The target is a DUF309 domain-containing protein from Tateyamaria.

Target sequence: MSDFRNPPHAYVPGQTIRHPEGLFDPLKVGIHNAMTEDEMQSSLAWRAGIRFRDDGFYWECHEVLEALWLATPDGALRNYVQAVIQLANAQLKSRMDRPKAVRRLCMIVQSLLDECEGRTMILGQNVERLRAEACALQDLHQNKQ

Starting minibinder sequence: QERRERREKRLRKFVRRVLRRERRRRRRASGGDDDVDLAALFDIDRLFKKVMKALAKAGLDHLSEDDAREIRKMLWVEGVEVYDEDED

Here is the predicted structure of the unmutated complex.
């Protein structure tokens, strides 16, 4: 039995209805500024955020991971969480037909991944796979207006 | 629902004003060069502080956690679009 469920729909600004306030608050419990990497990786916010992005719920990924990012001290972990959020934002902008924004967000993702201390794995995720996703998304929108 | 939408519209207008001022400031500092470091432009912590300072100056400093979250999301997502806006 999963600890959490996907939201009832993906929120896409201008296209779908906003979620009720507080819908995602239960996923943010237990976040604090002294979490180890293992505690972050096991957290509801991280696991839900990753699943939400995998399942096409990009705005929702941002919503839950921002709480984790805000609590995370400066460093490779914070930069990686921010990179995941910005890739979700780029994917959201792709859904909104905003190719300039997609390209710039993908560049920001790649820049953030350069600041992850050369690590290959962070929070159970392959860093270079995320970089490849950002590059592919950027290339997909390279010649669009 | 309507009250939330009106508050969000006011906040978005304020956030975009701050972002436009920051874009102008950085372009002047770079001598008008459009080749701006995107990572530095979208330093969310710095931009959030600037927005909060501007809101306090305008007498709008009693914000809920939901308002702060919406401001940050606007900075994360809309900042890149403000940067690409045409200037007159």
């Amino acid at each position: 039995m999963s600890d959490f469920r996907n939201p009832p729909h993906a929120y896409v600004p201008g296209q779908t209805i906003r979620h009720p306030e507080g819908l995602f608050d239960p996923l943010k419990v237990g976040i604090h500024n002294a979490m180890t990497e293992d505690e972050m990786q096991s957290s509801l916010a991280w696991r839900a955020g990753i699943r939400f992005r995998d399942d096409g719920f990009y705005w929702e990924c941002h919503e839950v991971l921002e709480a984790l990012w805000l609590a995370t001290p400066d460093g490779a972990l914070r930069n990686y969480v921010q990179a995941v959020i910005q890739l979700a934002n780029a994917q959201l902008k792709s859904r909104m037909d905003r190719p300039k924004a997609v390209r710039r967000l993908c560049m920001i993702v790649q820049s953030l991944l350069d600041e992850c201390e050369g690590r290959t794995m962070i929070l159970g995720q392959n860093v270079e796979r995320l970089r490849a996703e950002a590059c592919a998304l950027q290339d997909l929108h390279q010649n669009k207006q | 629902q309507e009250r939330r939408e009106r508050r969000e519209k006011r906040l978005r207008k304020f956030v975009r004003r701050v972002l436009r001022r920051e874009r102008r400031r950085r372009r002047r500092a770079s001598g008008g060069d459009d080749d701006v470091d995107l990572a530095a432009l979208f330093d969310i912590d710095r931009l959030f502080k600037k927005v909060m300072k501007a809101l306090a100056k305008a007498g709008l400093d009693h914000l809920s956690e939901d308002d702060a979250r919406e401001i940050r999301k606007m900075l994360w997502v809309e900042g890149v679009e403000v940067y690409d806006e045409d200037e007159d």

All structures and effects described here come from comparing computed models of the complex, and none has been measured.

The first variant, Asp45→Asn + Arg72→Ile + Val77→Thr, is predicted to bind far worse than the starting design. In that design, binder Asp45 forms a salt bridge with target Arg78. On the binder's fourth helix, Arg72 pairs with target Glu66 and rests against Leu70, while Val77 lies against target Asn89 and Lys93. The substitutions remove the charges behind both salt bridges, a plausible cause of the decline, but the variant cannot be placed reliably on the target, so its contacts are unknown.

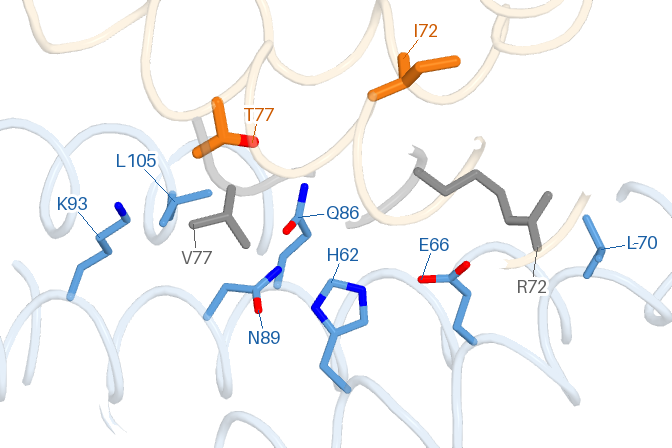
Val77→Thr and Arg72→Ile, laid onto the earlier pose near target Glu66, Leu70, Asn89 and Lys93, with old side chains in gray, new ones in orange and target residues in blue. These views use one predicted model apiece and draw its polar contacts as dashes; some don't hold up in repeat predictions, and the text doesn't count them.

Arg7→Asn + Arg72→Lys + Trp76→Asn also ranks far below the start, again without a dependable binding position. Binder Arg7 has no stable contact to lose, and lysine preserves the charge at position 72. Binder Trp76, however, spreads across target His62, Trp69, Gln82, Ile85 and Gln86. A small polar asparagine could cover little of that surface, making it the likeliest cause, although lysine may also be a poor substitute for arginine.

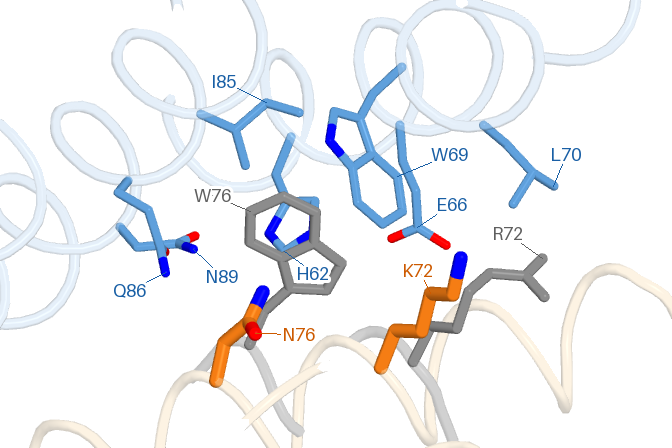
Trp76→Asn and Arg72→Lys, superimposed on the earlier pose among target His62, Glu66, Trp69, Leu70, Ile85 and Gln86.

With Lys73→Gln + Trp76→Val, predicted binding is again much worse. Binder Lys73 lays its hydrocarbon stem against target Trp59 and His62 and offers its charge to Glu63. Glutamine cannot form that salt bridge, and valine, though hydrophobic, may be too short to reach the surface that the tryptophan covers. The model settles on no trustworthy arrangement in which to check either explanation.

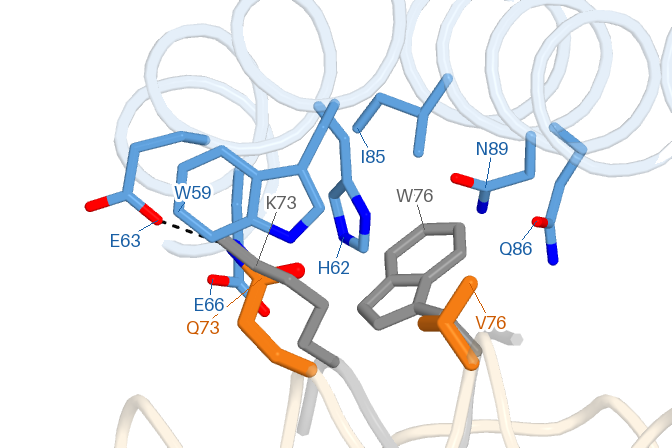
Trp76→Val and Lys73→Gln, with target Trp59, His62, Glu63, Ile85 and Gln86.

Arg72→Leu + Tyr83→Glu ranks far lower as well, and its placement is likewise uncertain. Leucine cannot pair with target Glu66, while glutamate removes the binder ring that lies against target Arg104. Every variant so far that replaces binder Arg72 has fared badly, which suggests that the arginine matters, though it has never been changed alone.

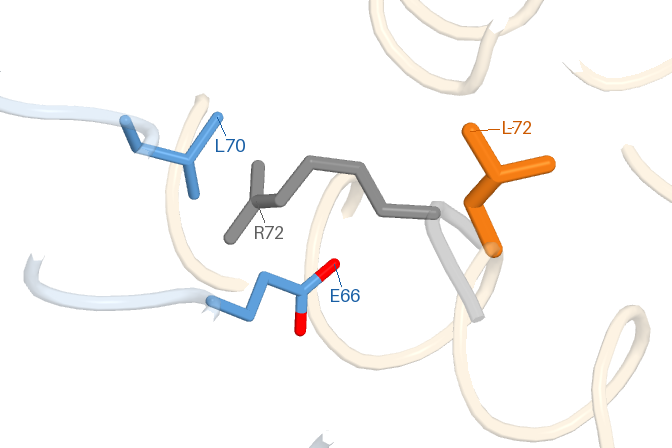
Arg72→Leu beside target Glu66 and Leu70.

Leu38→Phe + Lys73→Arg + Trp76→Met is predicted to bind better and becomes the best design so far. On the binder's second helix, Phe38 keeps the leucine's contacts with target Met107 and Ile108 and extends to Arg104, although binder Asp84 stops packing against that arginine. Binder Arg73 retains the lysine's hold on target Trp59, His62 and Glu63. Binder Met76 touches less than the tryptophan did, keeping target His62 and Trp69, so a ring is evidently not required there. The broader contact at position 38 may explain the gain, but the substitutions cannot be credited separately.

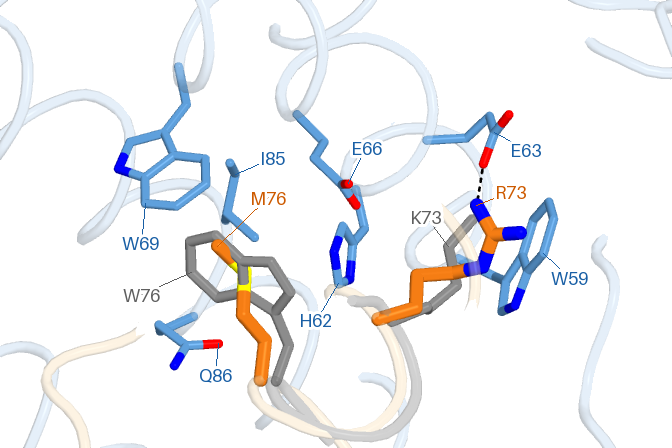
Trp76→Met and Lys73→Arg, with target Trp59, His62, Glu63 and Trp69.

Made from this new design, Phe38→Ala + Asp45→Ala ranks lower. Binder Ala38 only grazes target Arg104 and no longer reaches Met107 or Ile108. On the third helix, binder Ala45 loses the salt bridge to target Arg78. Relief from the aspartate's proximity to the similarly charged target Asp74 apparently does not offset these losses.

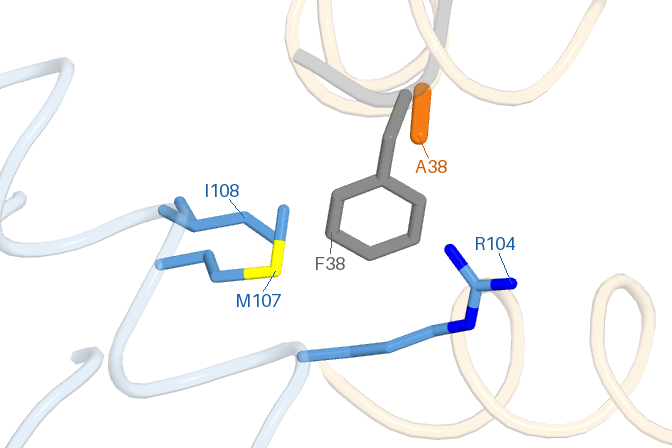
Phe38→Ala facing target Arg104, Met107 and Ile108.

Asp35→Pro + Phe38→Tyr improves predicted binding, and both substitutions are carried into a new best design. Binder Tyr38 covers target Arg104, Met107 and Ile108 as phenylalanine did, while Pro35, in a loop, gives up the aspartate's salt bridge to target Arg104. The new contacts arise elsewhere: binder Phe42 gains a backbone hydrogen bond with target Gln82 and packs against Leu112, and binder Val80 reaches target Ile108. Binder Glu81 and Tyr83 lose their packing against target Ala101 and Arg104, respectively. A stiffer loop or the added hydroxyl may seat the second helix more favorably.

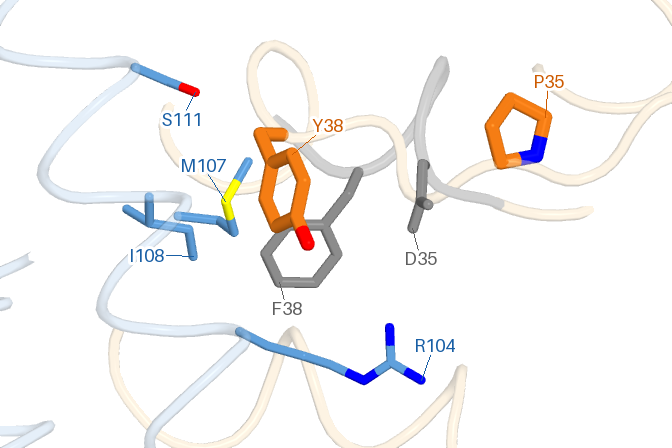
Phe38→Tyr and Asp35→Pro near target Arg104, Met107, Ile108 and Ser111.

Leu41→Glu + Val77→Gln leaves the ranking essentially unchanged and is not kept. Binder Leu41 only brushes target Ile108, so little is lost when glutamate makes no lasting contact. Binder Gln77 stays against target Asn89 and adds Leu92. Binder Tyr38 and Val80 gain hydrogen bonds with target Arg104, but binder Phe42 loses its contacts with target Gln82, Ser111 and Leu112, so gains and losses may cancel.

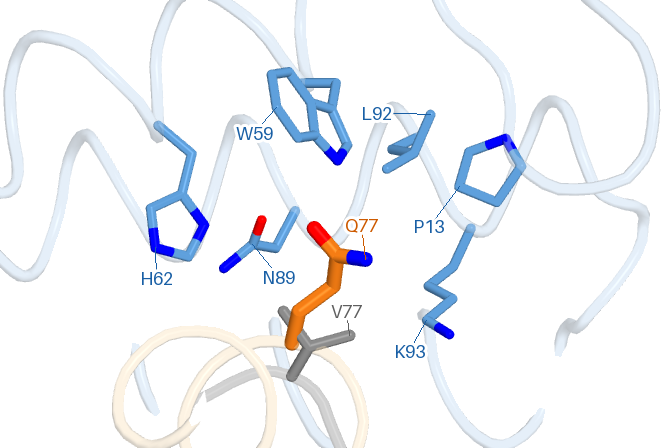
Val77→Gln beside target Asn89, Leu92 and Lys93.

The variant Tyr38→Asp + Asp66→Pro is predicted to bind worse than the best design so far. Although target Arg104 is a potential charge partner, binder Asp38 makes no persistent contact, and the packing against target Met107 and Ile108 disappears. Position 66 looks more favorable: proline removes a negative charge near target Glu21 and packs against it, and binder Arg69 gains a salt bridge to the same glutamate. Losing the ring at position 38 probably outweighs these benefits.

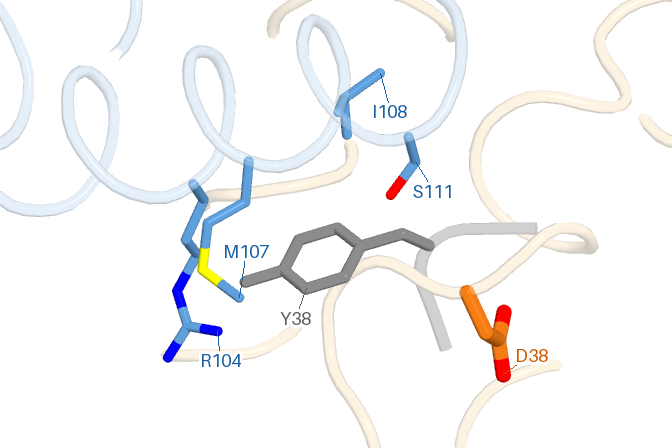
Tyr38→Asp opposite target Arg104, Met107 and Ile108.

A large drop in rank follows Tyr38→Ala + Arg73→Met. Binder Ala38 retains only a faint contact with target Ile108. Binder Met73 still lies against target Trp59 and His62, but it cannot reproduce the arginine's hydrogen bonds to His62 and the Trp59 backbone, or its salt bridge to Glu63. Binder Met76 also loses contact with target Gln86. Position 73 seems to need a charged tip as well as a long stem, though the alanine may account for much of the drop.

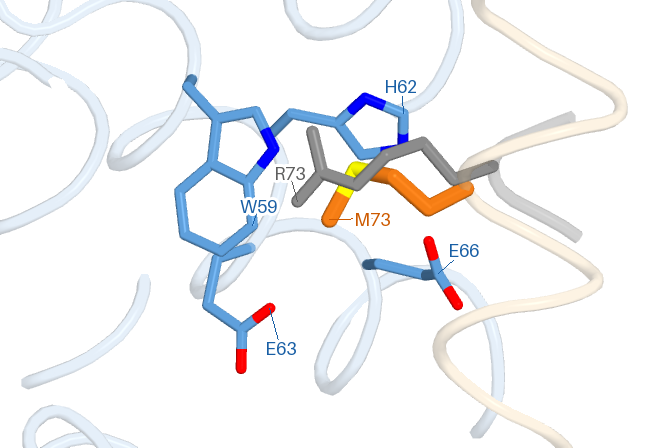
Arg73→Met against target Trp59, His62 and Glu63.

Tyr38→Gly + Met76→Leu is also predicted to bind far worse. Binder Gly38 scarcely meets target Ile108 and Ser111, and neighboring Phe42 loses target Gln82, Ser111 and Leu112. Binder Leu76 keeps target His62 and Trp69 and the backbone hydrogen bond with Gln86, but no longer packs against that glutamine. Since the leucine preserves most contacts, the glycine, which removes a side chain and tends to destabilize helices, is the more probable cause.

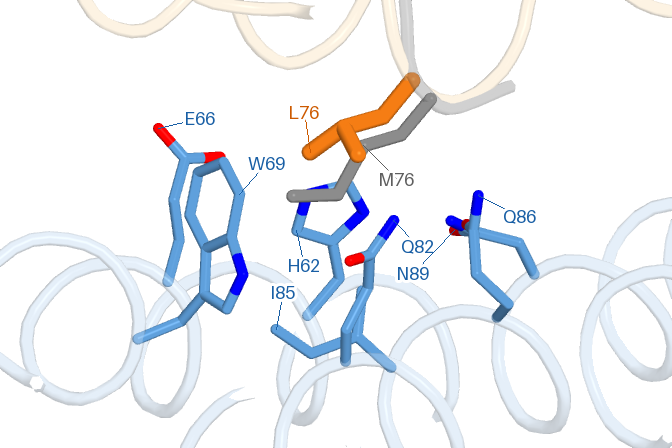
Met76→Leu among target His62, Trp69 and Gln86.

Tyr38→Ser + Arg72→Ala ranks far lower, and the model no longer finds a convincing position for the binder. Serine offers a hydroxyl without the ring that covers target Arg104, Met107 and Ile108. Alanine removes the binder side chain that bridges to target Glu66 and packs against Trp69 and Leu70. Weakening two separate patches at once may leave too little to orient the binder.

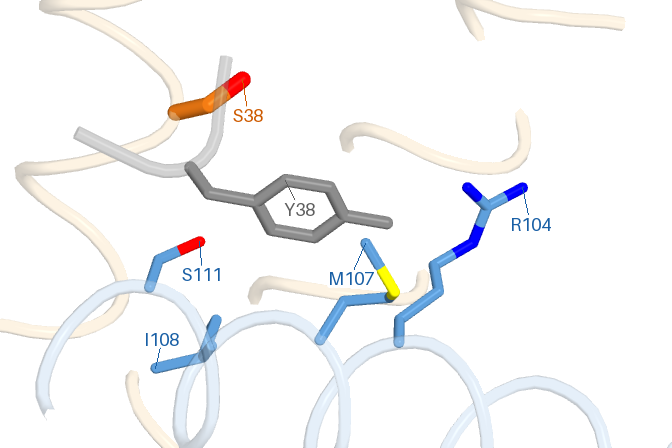
Tyr38→Ser, laid onto the earlier pose beside target Arg104, Met107, Ile108 and Ser111.

For Tyr38→Trp + Arg73→Phe, the prediction is worse binding. Binder Trp38 reaches target Arg104 and Met107 but misses Ile108, so a larger ring need not fit better. Binder Phe73 packs against target Trp59 and His62 but forfeits the hydrogen bonds and the salt bridge to Glu63. As with methionine, nonpolar contact alone appears insufficient at position 73.

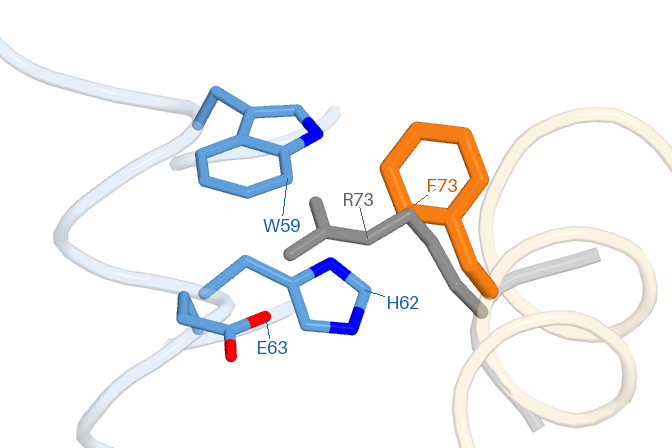
Arg73→Phe with target Trp59, His62 and Glu63.

Val80→Ala + Glu87→Tyr ranks about level with the best design so far, which stays in place. Binder Ala80 keeps target Arg104 but loses Leu105 and Ile108. Binder Tyr87, in the terminal loop, abandons salt bridges to target Lys100 and Arg104, and the bridge between binder Glu70 and target Arg18 also vanishes. The contacts do not explain why so much can be lost at so little cost.

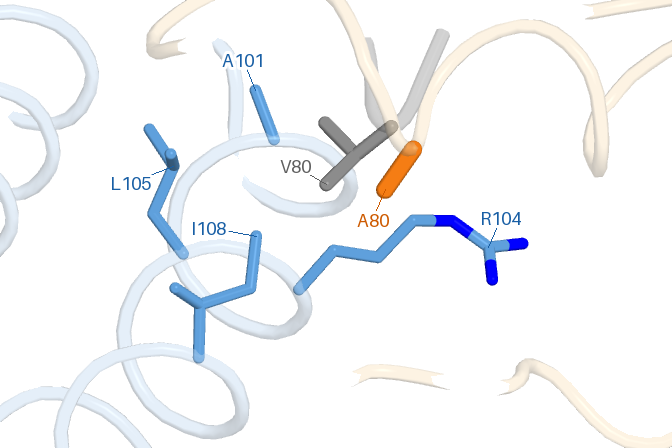
Val80→Ala near target Arg104, Leu105 and Ile108.

Predicted binding worsens with Leu41→Ser + Arg69→Lys + Glu87→Pro. Binder Ser41 touches target Ile108 and gains a backbone hydrogen bond with Gln82, while binder Phe42 loses its own. Binder Lys69 preserves both the salt bridge to target Glu63 and the unfavorable proximity to Lys28. Binder Pro87 loses the terminal salt bridges, but that loss was tolerated with tyrosine. The decline may instead reflect looser packing, as binder Met76 no longer rests on target Gln86, nor binder Val80 on target Ile108.

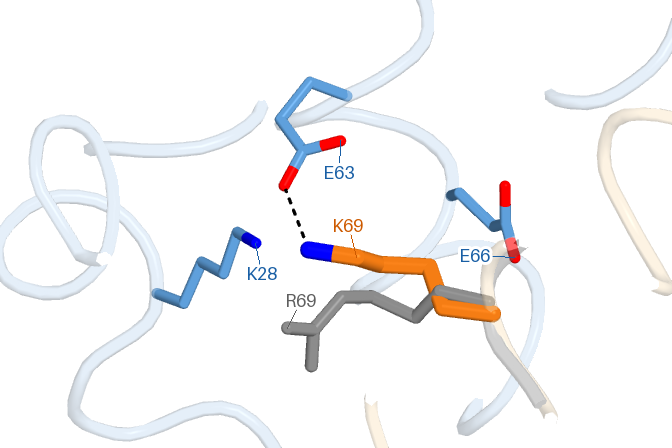
Arg69→Lys with target Lys28, Glu63 and Glu66.

Leu41→Phe + Phe42→Met makes no appreciable difference to predicted binding and is not adopted. Binder Phe41 finds no stable partner. Binder Met42 loses target Ile108 but keeps Ser111, Leu112 and the backbone hydrogen bond with Gln82, suggesting that a flexible hydrophobic chain can stand in for the ring here.

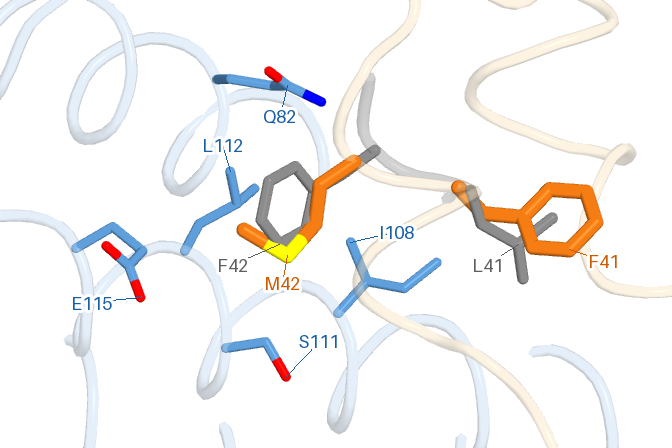
Phe42→Met and Leu41→Phe near target Gln82, Ile108, Ser111 and Leu112.

Arg4→Ile + Leu41→Gln + Asp45→Thr ranks below the best design so far. On the first helix, binder Ile4 keeps the packing against target Arg18 while removing a like charge, and binder Gln41 touches target Ile108. Binder Thr45, however, barely reaches target Arg78 and cannot form the salt bridge. That loss recurs in every variant replacing Asp45 and may contribute here, alongside lost contacts between binder Phe42, Glu70 and Val80 and target Gln82, Arg18 and Ile108, respectively.

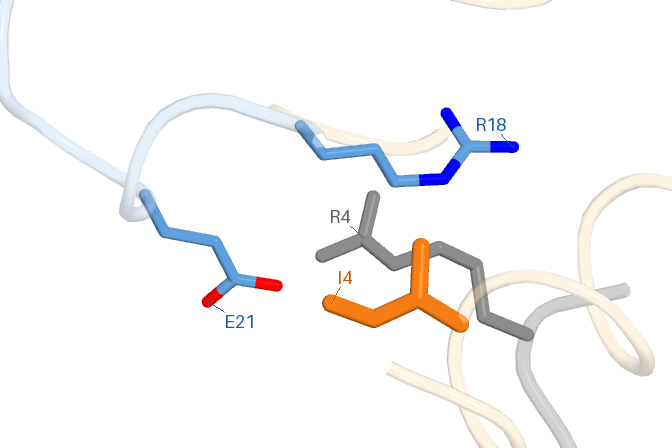
Arg4→Ile beside target Arg18 and Glu21.

The best design overall therefore carries Asp35→Pro + Leu38→Tyr + Lys73→Arg + Trp76→Met. It is predicted to bind far better than the start, with a confidently modelled interface.

Final sequence: QERRERREKRLRKFVRRVLRRERRRRRRASGGDDPVDYAALFDIDRLFKKVMKALAKAGLDHLSEDDAREIRRMLMVEGVEVYDEDED

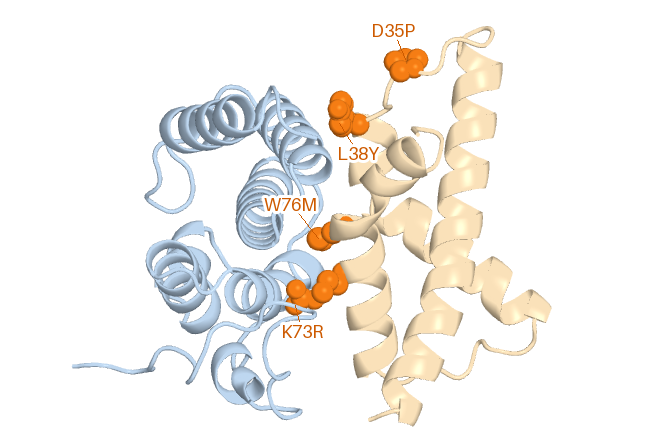
The final complex, with the target in pale blue, the binder in pale orange and the side chains that differ from the start as orange spheres.

The predictions favor a binder that combines hydrophobic packing with well-placed charges, although every substitution was assessed together with others. On the binder's second helix, they favor tyrosine or phenylalanine at position 38 over target Arg104, Met107 and Ile108, and phenylalanine or methionine at 42 against target Leu112. On the fourth helix, they favor arginine at 72 for target Glu66, a long, positively charged side chain at 73 for target Trp59, His62 and Glu63, and methionine at 76 against target His62 and Trp69, where tryptophan also fits. Binder Asp45 appears worth keeping opposite target Arg78, and proline suits the loop at 35, while positions 41, 77, 80 and 87 each accept some change. The choices to avoid are small or acidic residues at 38, and perhaps tryptophan there, along with replacement of Arg72, loss of charge at 45 or 73, and shorter side chains at 76.